# Substitutions in a minibinder against a Neisseria TPR repeat protein

The target is a TPR repeat protein from Neisseria.

Target sequence: MKVLRWLAAPSCAIVLALSACANVQPGTYQQAKEAYSKGQYEEAHKIMKALAEQGDANAQNQLGMMFSDGISRSSDYAQAKQWWEKAAAQNHVNAIYHLGLLYENGWGVRPDYAMAVEWYTKAAELGQVNAMVNLAALYESGKGVKRNHRKAAEWYEQAAEKGEVESQFKIGMMYLNGTGVKRNQAKAKHWLAKAAEQGDVKAASVLKKKRM

Starting minibinder: DDDDDDDDERIELIKELKEMLEKLKKQIEKMLKELAKLIKEFANALKDKKATKIYIKFLKVRIKKQYKDILKALDSYNFIQKDLEEEEEKLKQ

Backbone model:
């Protein structure tokens, strides 16, 4: 039996494959981000594109951001959208959120609040806090979806539970006024106090005014 | 509507709201001075052939963030100012 067959044995192939995956994943992604921060844009782009083409969802999301930001090149929202869609197909939470922003702001597409609602809903269900906040605001204002204060309150409260300060103020006021939820002074005080602890001066003012 | 004790508490609340507004005003003035400094630095960087594209883009990001933070502080000021006006009107009644 030839020595070459032993070198191709499953154990060697597994070790080489694991080494290749390790070398590509932990160091290469971070190396591309470091190159980008140092102004080595073509190198950063080349590395990130290679990782994205291999199916790395983090790299696909980051490559979409690099096409959208216009720092190394003019913004290319069409390519940003394509790469974010590939990452979103793998349930990459931030890529799904970026597609929501793309449709809300009309980045390379006609603004479409209904599409923004759909993308933000998916990201919010996956725990993306900024998507929860933006989705709640769309329900509150009725942009892209029929206005619904109950659904706005539900999403503000979930963002508030994750520590998002503006949502803590929002849901606190909603419980205080009975907007979208049944009026509840104890829950209002709870959320307003948390917002005030994080420096929200409006929450602090309300707590003083209401003697909570 | 018991008059004297409610009026004393309202007067104290009005005083506290005025103090909060004065503090916010000073904070906003400081933030505006910082924004003006950033805008001047950005304008100088555009004239300087030695300034890198990264440095210029970094200044843009900082200016955008500072402006957004000023808008938030102004929103807070207006919210508290409205509360102050309401409490002052109630005191006249």
């Amino acid at each position: 039996m030839k020595v070459l067959r032993w070198l191709a044995a499953p154990s060697c192939a597994i070790v080489l494959a694991l080494s290749a995956c390790a070398n590509v994943q932990p160091g290469t992604y971070q190396q591309a981000k470091e190159a980008y921060s140092k102004g080595q844009y073509e190198e950063a782009h080349k590395i990130m594109k290679a990782l994205a083409e291999q199916g790395d969802a983090n790299a696909q999301n980051q490559l979409g951001m690099m096409f959208s930001d216009g720092i190394s090149r003019s913004s290319d929202y069409a390519q940003a959208k394509q790469w974010w869609e590939k990452a979103a197909a793998q349930n990459h939470v931030n890529a799904i959120y970026h597609l929501g922003l793309l449709y809300e702001n009309g980045w390379g597409v006609r603004p479409d609040y209904a599409m923004a609602v759909e993308w933000y809903t998916k990201a919010a269900e996956l725990g993306q806090v900024n998507a929860m906040v933006n989705l709640a605001a769309l329900y509150e204002s009725g942009k892209g979806v029929k206005r619904n204060h109950r659904k706005a309150a539900e999403w503000y409260e979930q963002a508030a539970e994750k520590g998002e300060v503006e949502s803590q103020f929002k849901i606190g006021m909603m419980y205080l006024n009975g907007t979208g939820v049944k009026r509840n002074q104890a829950k209002a005080k709870h959320w307003l106090a948390k917002a005030a602890e994080q420096g929200d001066v409006k929450a602090a003012s309300v707590l003083k005014k209401k003697r909570m | 509507d018991d008059d004297d004790d409610d009026d004393d508490e309202r007067i104290e609340l009005i005083k506290e709201l005025k103090e909060m507004l004065e503090k916010l005003k000073k904070q906003i003035e400081k933030m505006l001075k910082e924004l003006a400094k950033l805008i001047k630095e950005f304008a100088n960087a555009l004239k300087d052939k030695k300034a890198t594209k990264i440095y210029i883009k970094f200044l843009k990001v900082r200016i955008k963030k500072q402006y957004k933070d000023i808008l938030k502080a102004l929103d807070s000021y207006n919210f508290i100012q409205k509360d102050l006006e309401e409490e002052e009107e109630k005191l006249k009644q």

All structures and effects described here were computed, and none comes from a binding measurement.

## The binder's first helix and the target's C-terminal end

The first mutant combined M20K and I54M, and was predicted to bind much more weakly than the starting design. Met20, on the binder's first helix, had rested against the target's Ala204, Ser205 and Lys208, while Ile54, on the second, met the target's Gly39 and Tyr41. The mutant could not be placed reliably. A lysine beside the target's Lys208 may have been repelled, although either substitution could have been responsible.

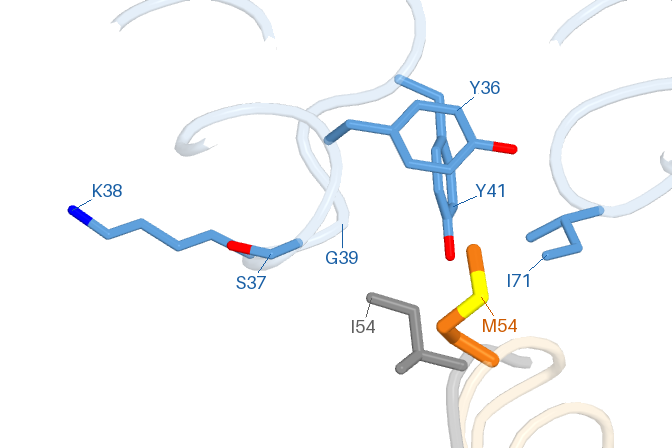
I54M overlaid on the earlier pose near the target's Gly39 and Tyr41, with the old side chain gray, the new one orange and target residues blue. Throughout, dashed lines are the polar contacts of just the one model drawn; only those that persist from model to model count as bonds in the text.

M20Q with L24M was also expected to hurt badly. The binder's Leu24 had covered the target's Val201, extending the nonpolar contact made by Met20. No dependable complex emerged, perhaps because polar glutamine suited this patch poorly, or because flexible methionine was a poor stand-in for leucine.

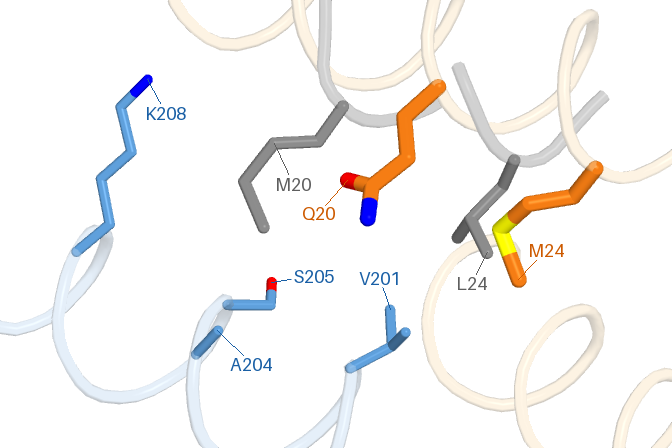
M20Q and L24M beside the target's Val201, Ala204, Ser205 and Lys208.

Pairing L13Y with F79Q gave what was expected to be a far weaker binder. Leu13 had lain along the target's Lys208 and Lys209, and Phe79, on the second helix, against its Phe169, Lys202 and Val206. The mutant's position was uncertain. Glutamine probably could not replace the ring's broad hydrophobic surface, and tyrosine may have been too large.

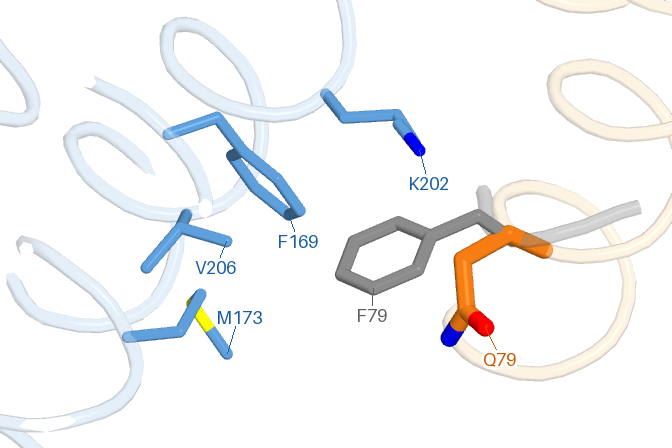
F79Q overlaid on the earlier pose, near the target's Phe169, Lys202 and Val206.

A mutant carrying L13F and L17F was predicted to bind much more weakly. The binder's Leu17 had only grazed the target's Ser205, one helical turn from Leu13. With no trustworthy pose to inspect, crowding by the two rings was only a plausible explanation.

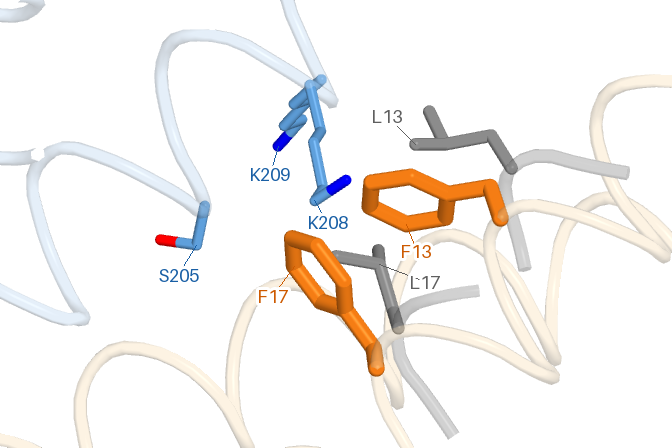
L13F and L17F beside the target's Ser205, Lys208 and Lys209.

L13V together with F58L was predicted to bind more tightly, and became the best design so far. Val13 met the target's Arg211 instead of the two lysines. On the second helix, Leu58 reached the target's Ile71, whereas Phe58 had made no lasting contact. The binder's Leu17 also settled against the target's Ser205, and its Glu87 traded a salt bridge with the target's Lys209 for packing. Smaller hydrophobic side chains may have let the helices sit closer.

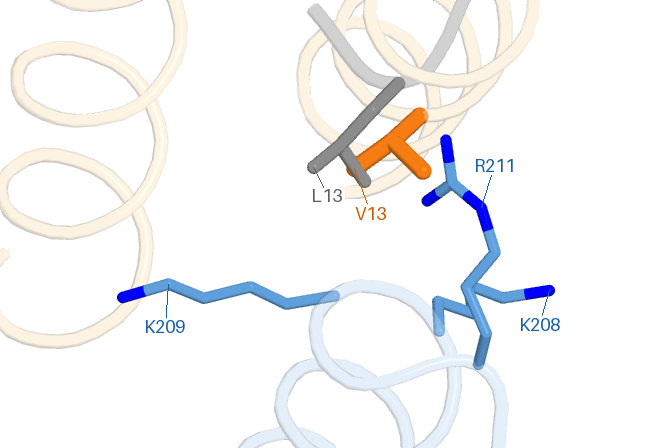
L13V with the target's Lys208, Lys209 and Arg211.

## The target's Ile71 loop and the region from Val201 to Arg211

Adding R10T and K57R was expected to help, and both were carried forward. Thr10 formed a hydrogen bond with the target's Arg211, where Arg10 had offered a like charge and no stable contact. Lys57 had hydrogen-bonded to the backbone of the target's Gly70 and Arg73. Arg57 still lay against that loop's Gly70 and Ile71, but also packed against Arg73 and hydrogen-bonded to Ser74, as suits a broad guanidinium group.

Elsewhere, the binder's Val13 met the target's Lys208, Glu16 formed a salt bridge with that lysine, and Asp83 gained a hydrogen bond to the target's Ser205.

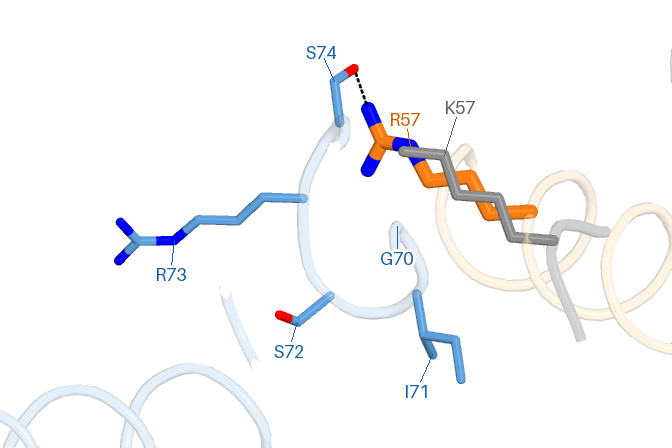
K57R beside the target's loop from Gly70 to Ser74.

With E9Q and M20Y, the design was predicted to bind far more weakly than the best design so far. Glutamine removed the charge behind Glu9's salt bridge to the target's Arg211. Tyrosine put a rigid ring where Met20 had fitted among the target's Val201, Ala204, Ser205 and Lys208. No reliable pose was found, as with the earlier replacements of Met20, suggesting that a flexible, nonpolar side chain mattered there.

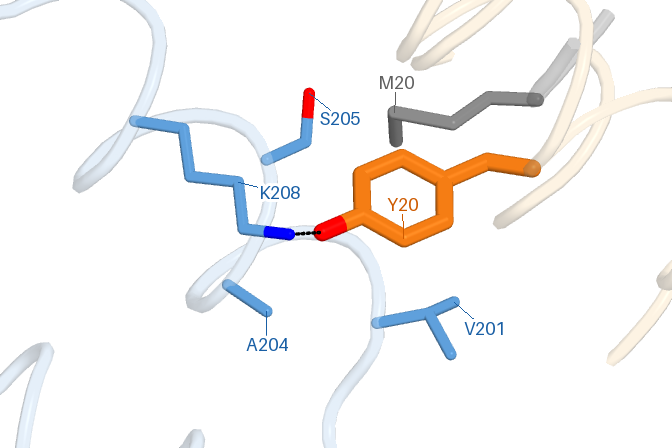
M20Y among the target's Val201, Ala204, Ser205 and Lys208.

T10Y and I80Y together were expected to hurt severely. The binder's Thr10 had supplied a hydrogen bond to the target's Arg211, and its Ile80 had sat against the target's Val201 and Ser205. The complex became uncertain, possibly because tyrosine needed more room than either compact residue.

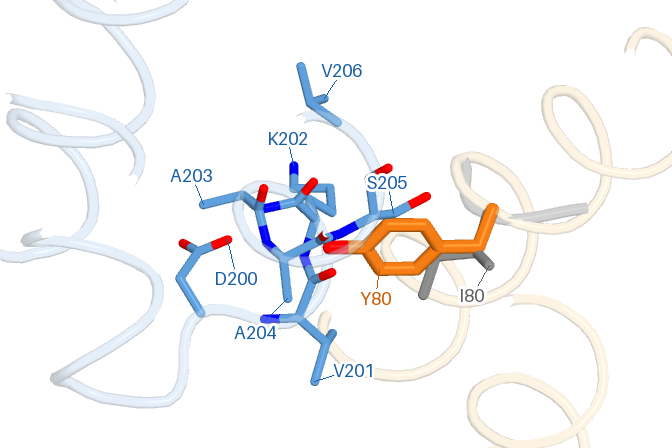
I80Y overlaid on the earlier pose, beside the target's Val201 and Ser205.

The mutant with L58W and I80Q was expected to be a much weaker binder. Tryptophan added bulk where Leu58 had met the target's Ile71, and glutamine brought a polar amide to Ile80's contact with the target's Val201. Either could have disrupted hydrophobic packing, but no credible pose was available to tell.

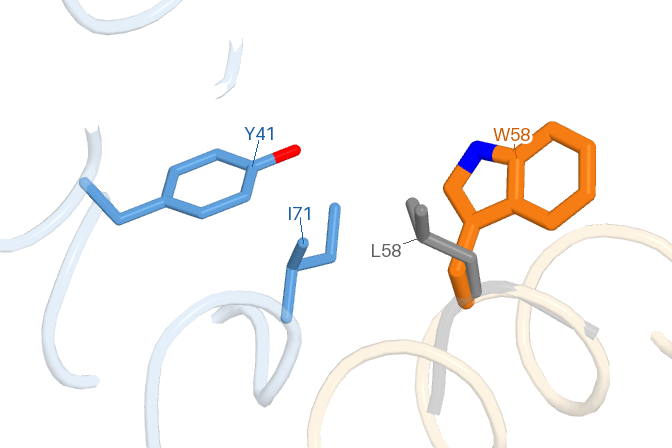
L58W overlaid on the earlier pose, near the target's Tyr41 and Ile71.

F79K combined with E86R was predicted to bind much more weakly. The binder's Phe79 had covered the target's Phe169, Lys202 and Val206, and its Glu86 had formed a salt bridge with the target's Lys209. Both replacements brought positive charge toward target lysines, so repulsion and the missing ring may explain why no clear binding mode remained.

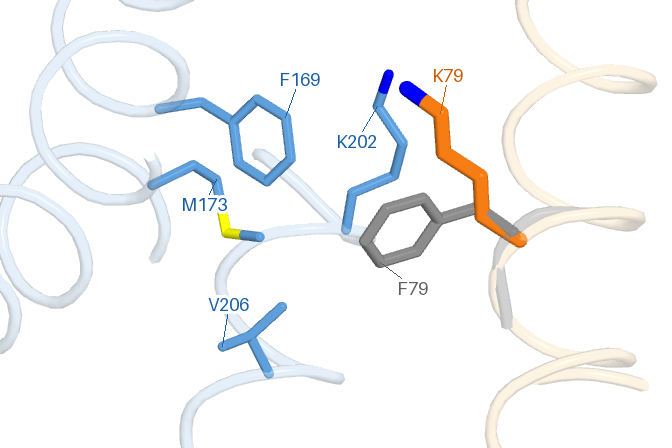
F79K overlaid on the earlier pose, near the target's Phe169, Lys202 and Val206.

V13E with S76M was likewise expected to hurt greatly. Val13 had leaned on the target's Lys208, while Ser76, on the second helix, only brushed the target's Val201 and Lys202. Glutamate might seem suited to a neighboring lysine, yet the mutant had no dependable pose. Lost nonpolar contact at position 13 or excess bulk at 76 could have been the cause.

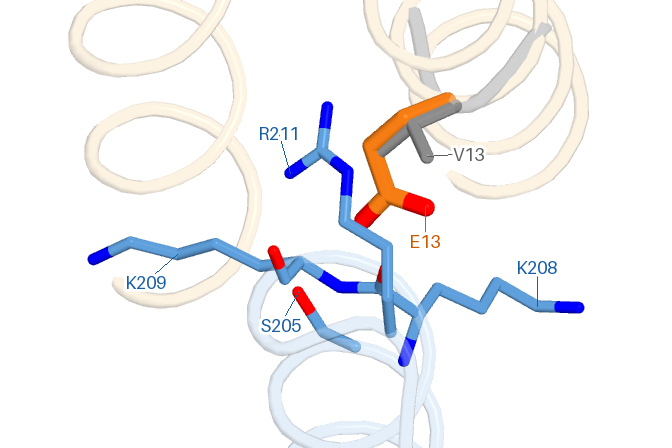
V13E overlaid on the earlier pose, near the target's Lys208, Lys209 and Arg211.

## Along the binder's second helix

A mutant carrying R57S, L58V, K72H and E86D was predicted to bind far more weakly. Of Arg57's contacts with the target loop, Ser57 kept only Ile71, and Val58 no longer reached that residue. The binder's His72 lost the salt bridge that Lys72 had made with the target's Glu166, although Asp86 retained the one to Lys209. The pose shifted, bringing the binder's Ile54 against the target's Ser37. The shorter side chains probably loosened the hold on the loop.

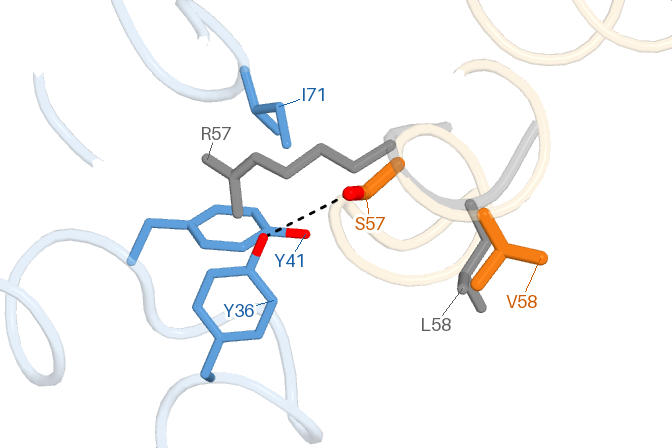
R57S and L58V near the target's Tyr41 and Ile71, with the old binder overlaid on the new pose.

The combination of V13A, D83P, E86D and K90R was expected to be a weaker binder. Pro83 still touched the target's Lys209, but lacked Asp83's salt bridge to it and hydrogen bond to Ser205. Proline within a helix may also have strained the backbone. Ala13 met the target's Met212 instead of Lys208, and neither Asp86 nor Arg90 held a contact, though Lys90 had merely sat near the target's like-charged Arg211.

The binder's Glu9 lost its salt bridge to Arg211, and Glu87 its packing against Lys209. New contacts from the binder's Thr10 and Leu17, to the target's Met212 and Lys208 respectively, apparently did not compensate.

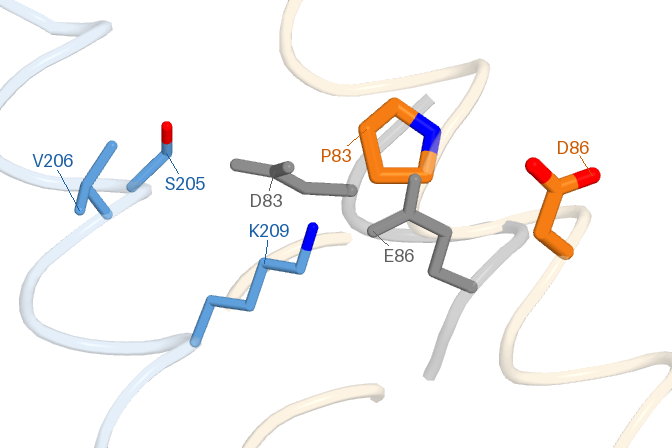
D83P and E86D beside the target's Ser205, Val206 and Lys209.

F79H with I80Q was expected to hurt considerably, and the complex could not be modelled with confidence. These neighbors had covered a largely nonpolar target surface that included Phe169, Val201 and Val206. Histidine kept a ring, but both replacements were more polar and probably matched that surface less well.

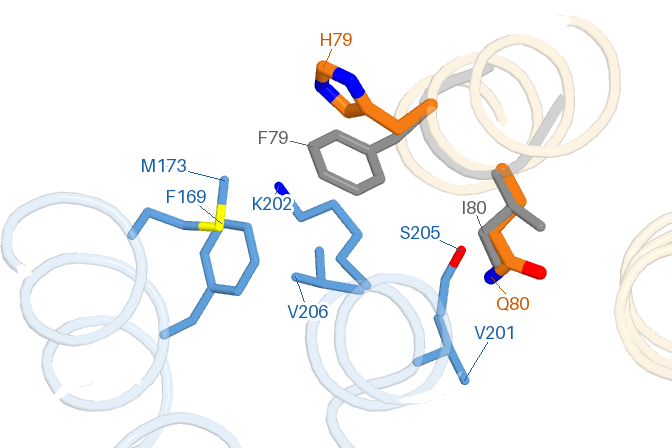
F79H and I80Q overlaid on the earlier pose, near the target's Phe169, Val201, Ser205 and Val206.

L58N and F79A gave a mutant predicted to bind much more weakly, again without a reliable pose. Asparagine put a polar group where Leu58 had met the target's Ile71, and alanine removed the ring facing the target's Phe169 and Val206. Two separate hydrophobic contacts were probably weakened at once.

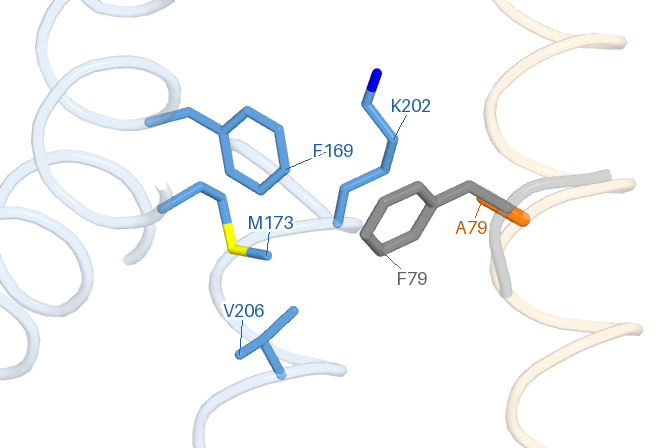
F79A near the target's Phe169, Lys202 and Val206.

K82G with E86D was predicted to bind more tightly, and this mutant became the best design so far. Neither lysine nor glycine at binder position 82 made a lasting contact, and Asp86 kept Glu86's packing and salt bridge with the target's Lys209. The contacts did not explain the gain. E86D had also appeared in two mutants predicted to be weaker, so its effect could not be judged apart from its partners.

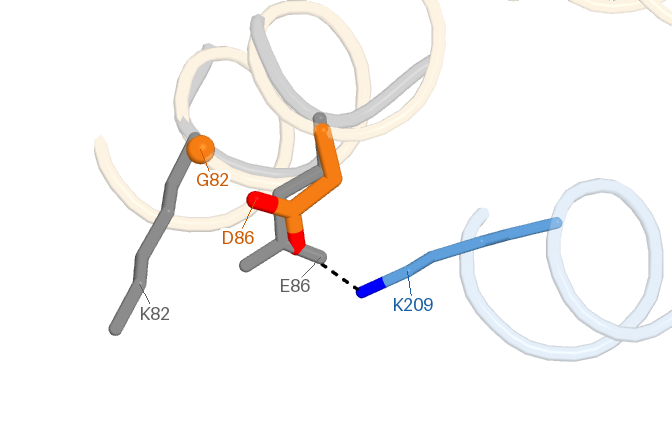
E86D and K82G with the target's Lys209.

Adding I54P, V61K, S76D and I80V was expected to yield a stronger binder, and all four were kept. Pro54 preserved the contact with the target's Tyr41 and added Ser72. Lys61 touched the target's Ile71, as valine had, and its long side chain also donated a hydrogen bond to the backbone of the target's Asp69.

Asp76 packed against the target's Val201 more than serine had, while Val80 only skimmed Val201 and Ser205. The binder's Leu17, Leu24 and Phe79 gained contacts with the target's Lys208, Val201 and Ser205, respectively. Trimming position 80 may have let its neighbors approach, but no substitution was tested alone.

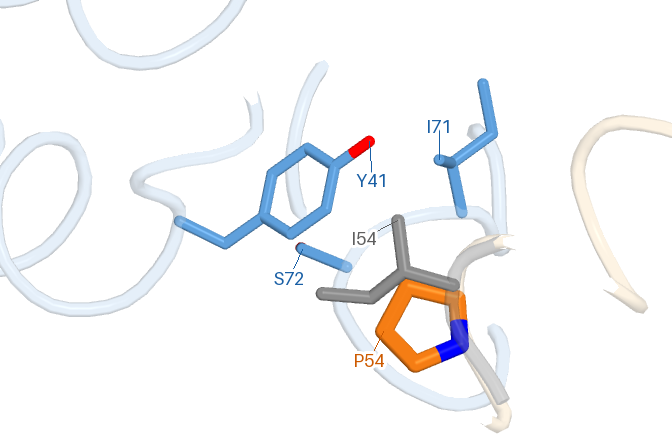
I54P beside the target's Tyr41, Ile71 and Ser72.

## The interface as a whole

That mutant was the best design overall, with a confidently modelled interface, and was predicted to bind far more tightly than the starting design. It carried R10T, L13V, I54P, K57R, F58L, V61K, S76D, I80V, K82G and E86D.

Final sequence: DDDDDDDDETIEVIKELKEMLEKLKKQIEKMLKELAKLIKEFANALKDKKATKPYIRLLKKRIKKQYKDILKALDDYNFVQGDLEDEEEKLKQ

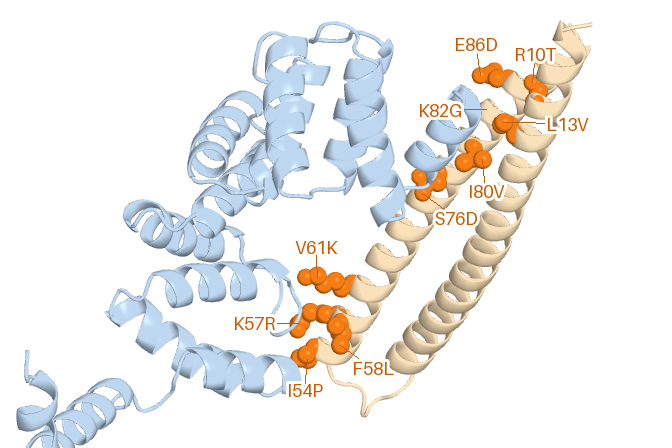
The final complex, with the target pale blue, the binder pale orange and side chains that differ from the start as orange spheres.

Because substitutions always came in groups, what this target wants has to be inferred. At its surface around Phe169 and Val201 to Val206, the predictions favored hydrophobic binder residues: phenylalanine at 79, methionine at 20, leucines at 17 and 24, and a compact valine or isoleucine at 80. Every mutant that replaced Met20 or Phe79 was predicted to bind much more weakly.

Facing the target's Lys202, Lys208, Lys209 and Arg211, the favored design had acidic residues at binder positions 9, 16, 75, 83, 86 and 87, with a small hydrogen-bonding threonine at 10 and valine at 13. At the target's Ile71 loop, the predictions favored leucine at binder position 58, flanked by long hydrogen-bond donors, Arg57 and Lys61, with Pro54 against the target's Tyr41.

The predictions argued against aromatic bulk at binder positions 13, 58 and 80, polar replacements at 20, 79 and 80, positive charge at 86, and proline in place of Asp83.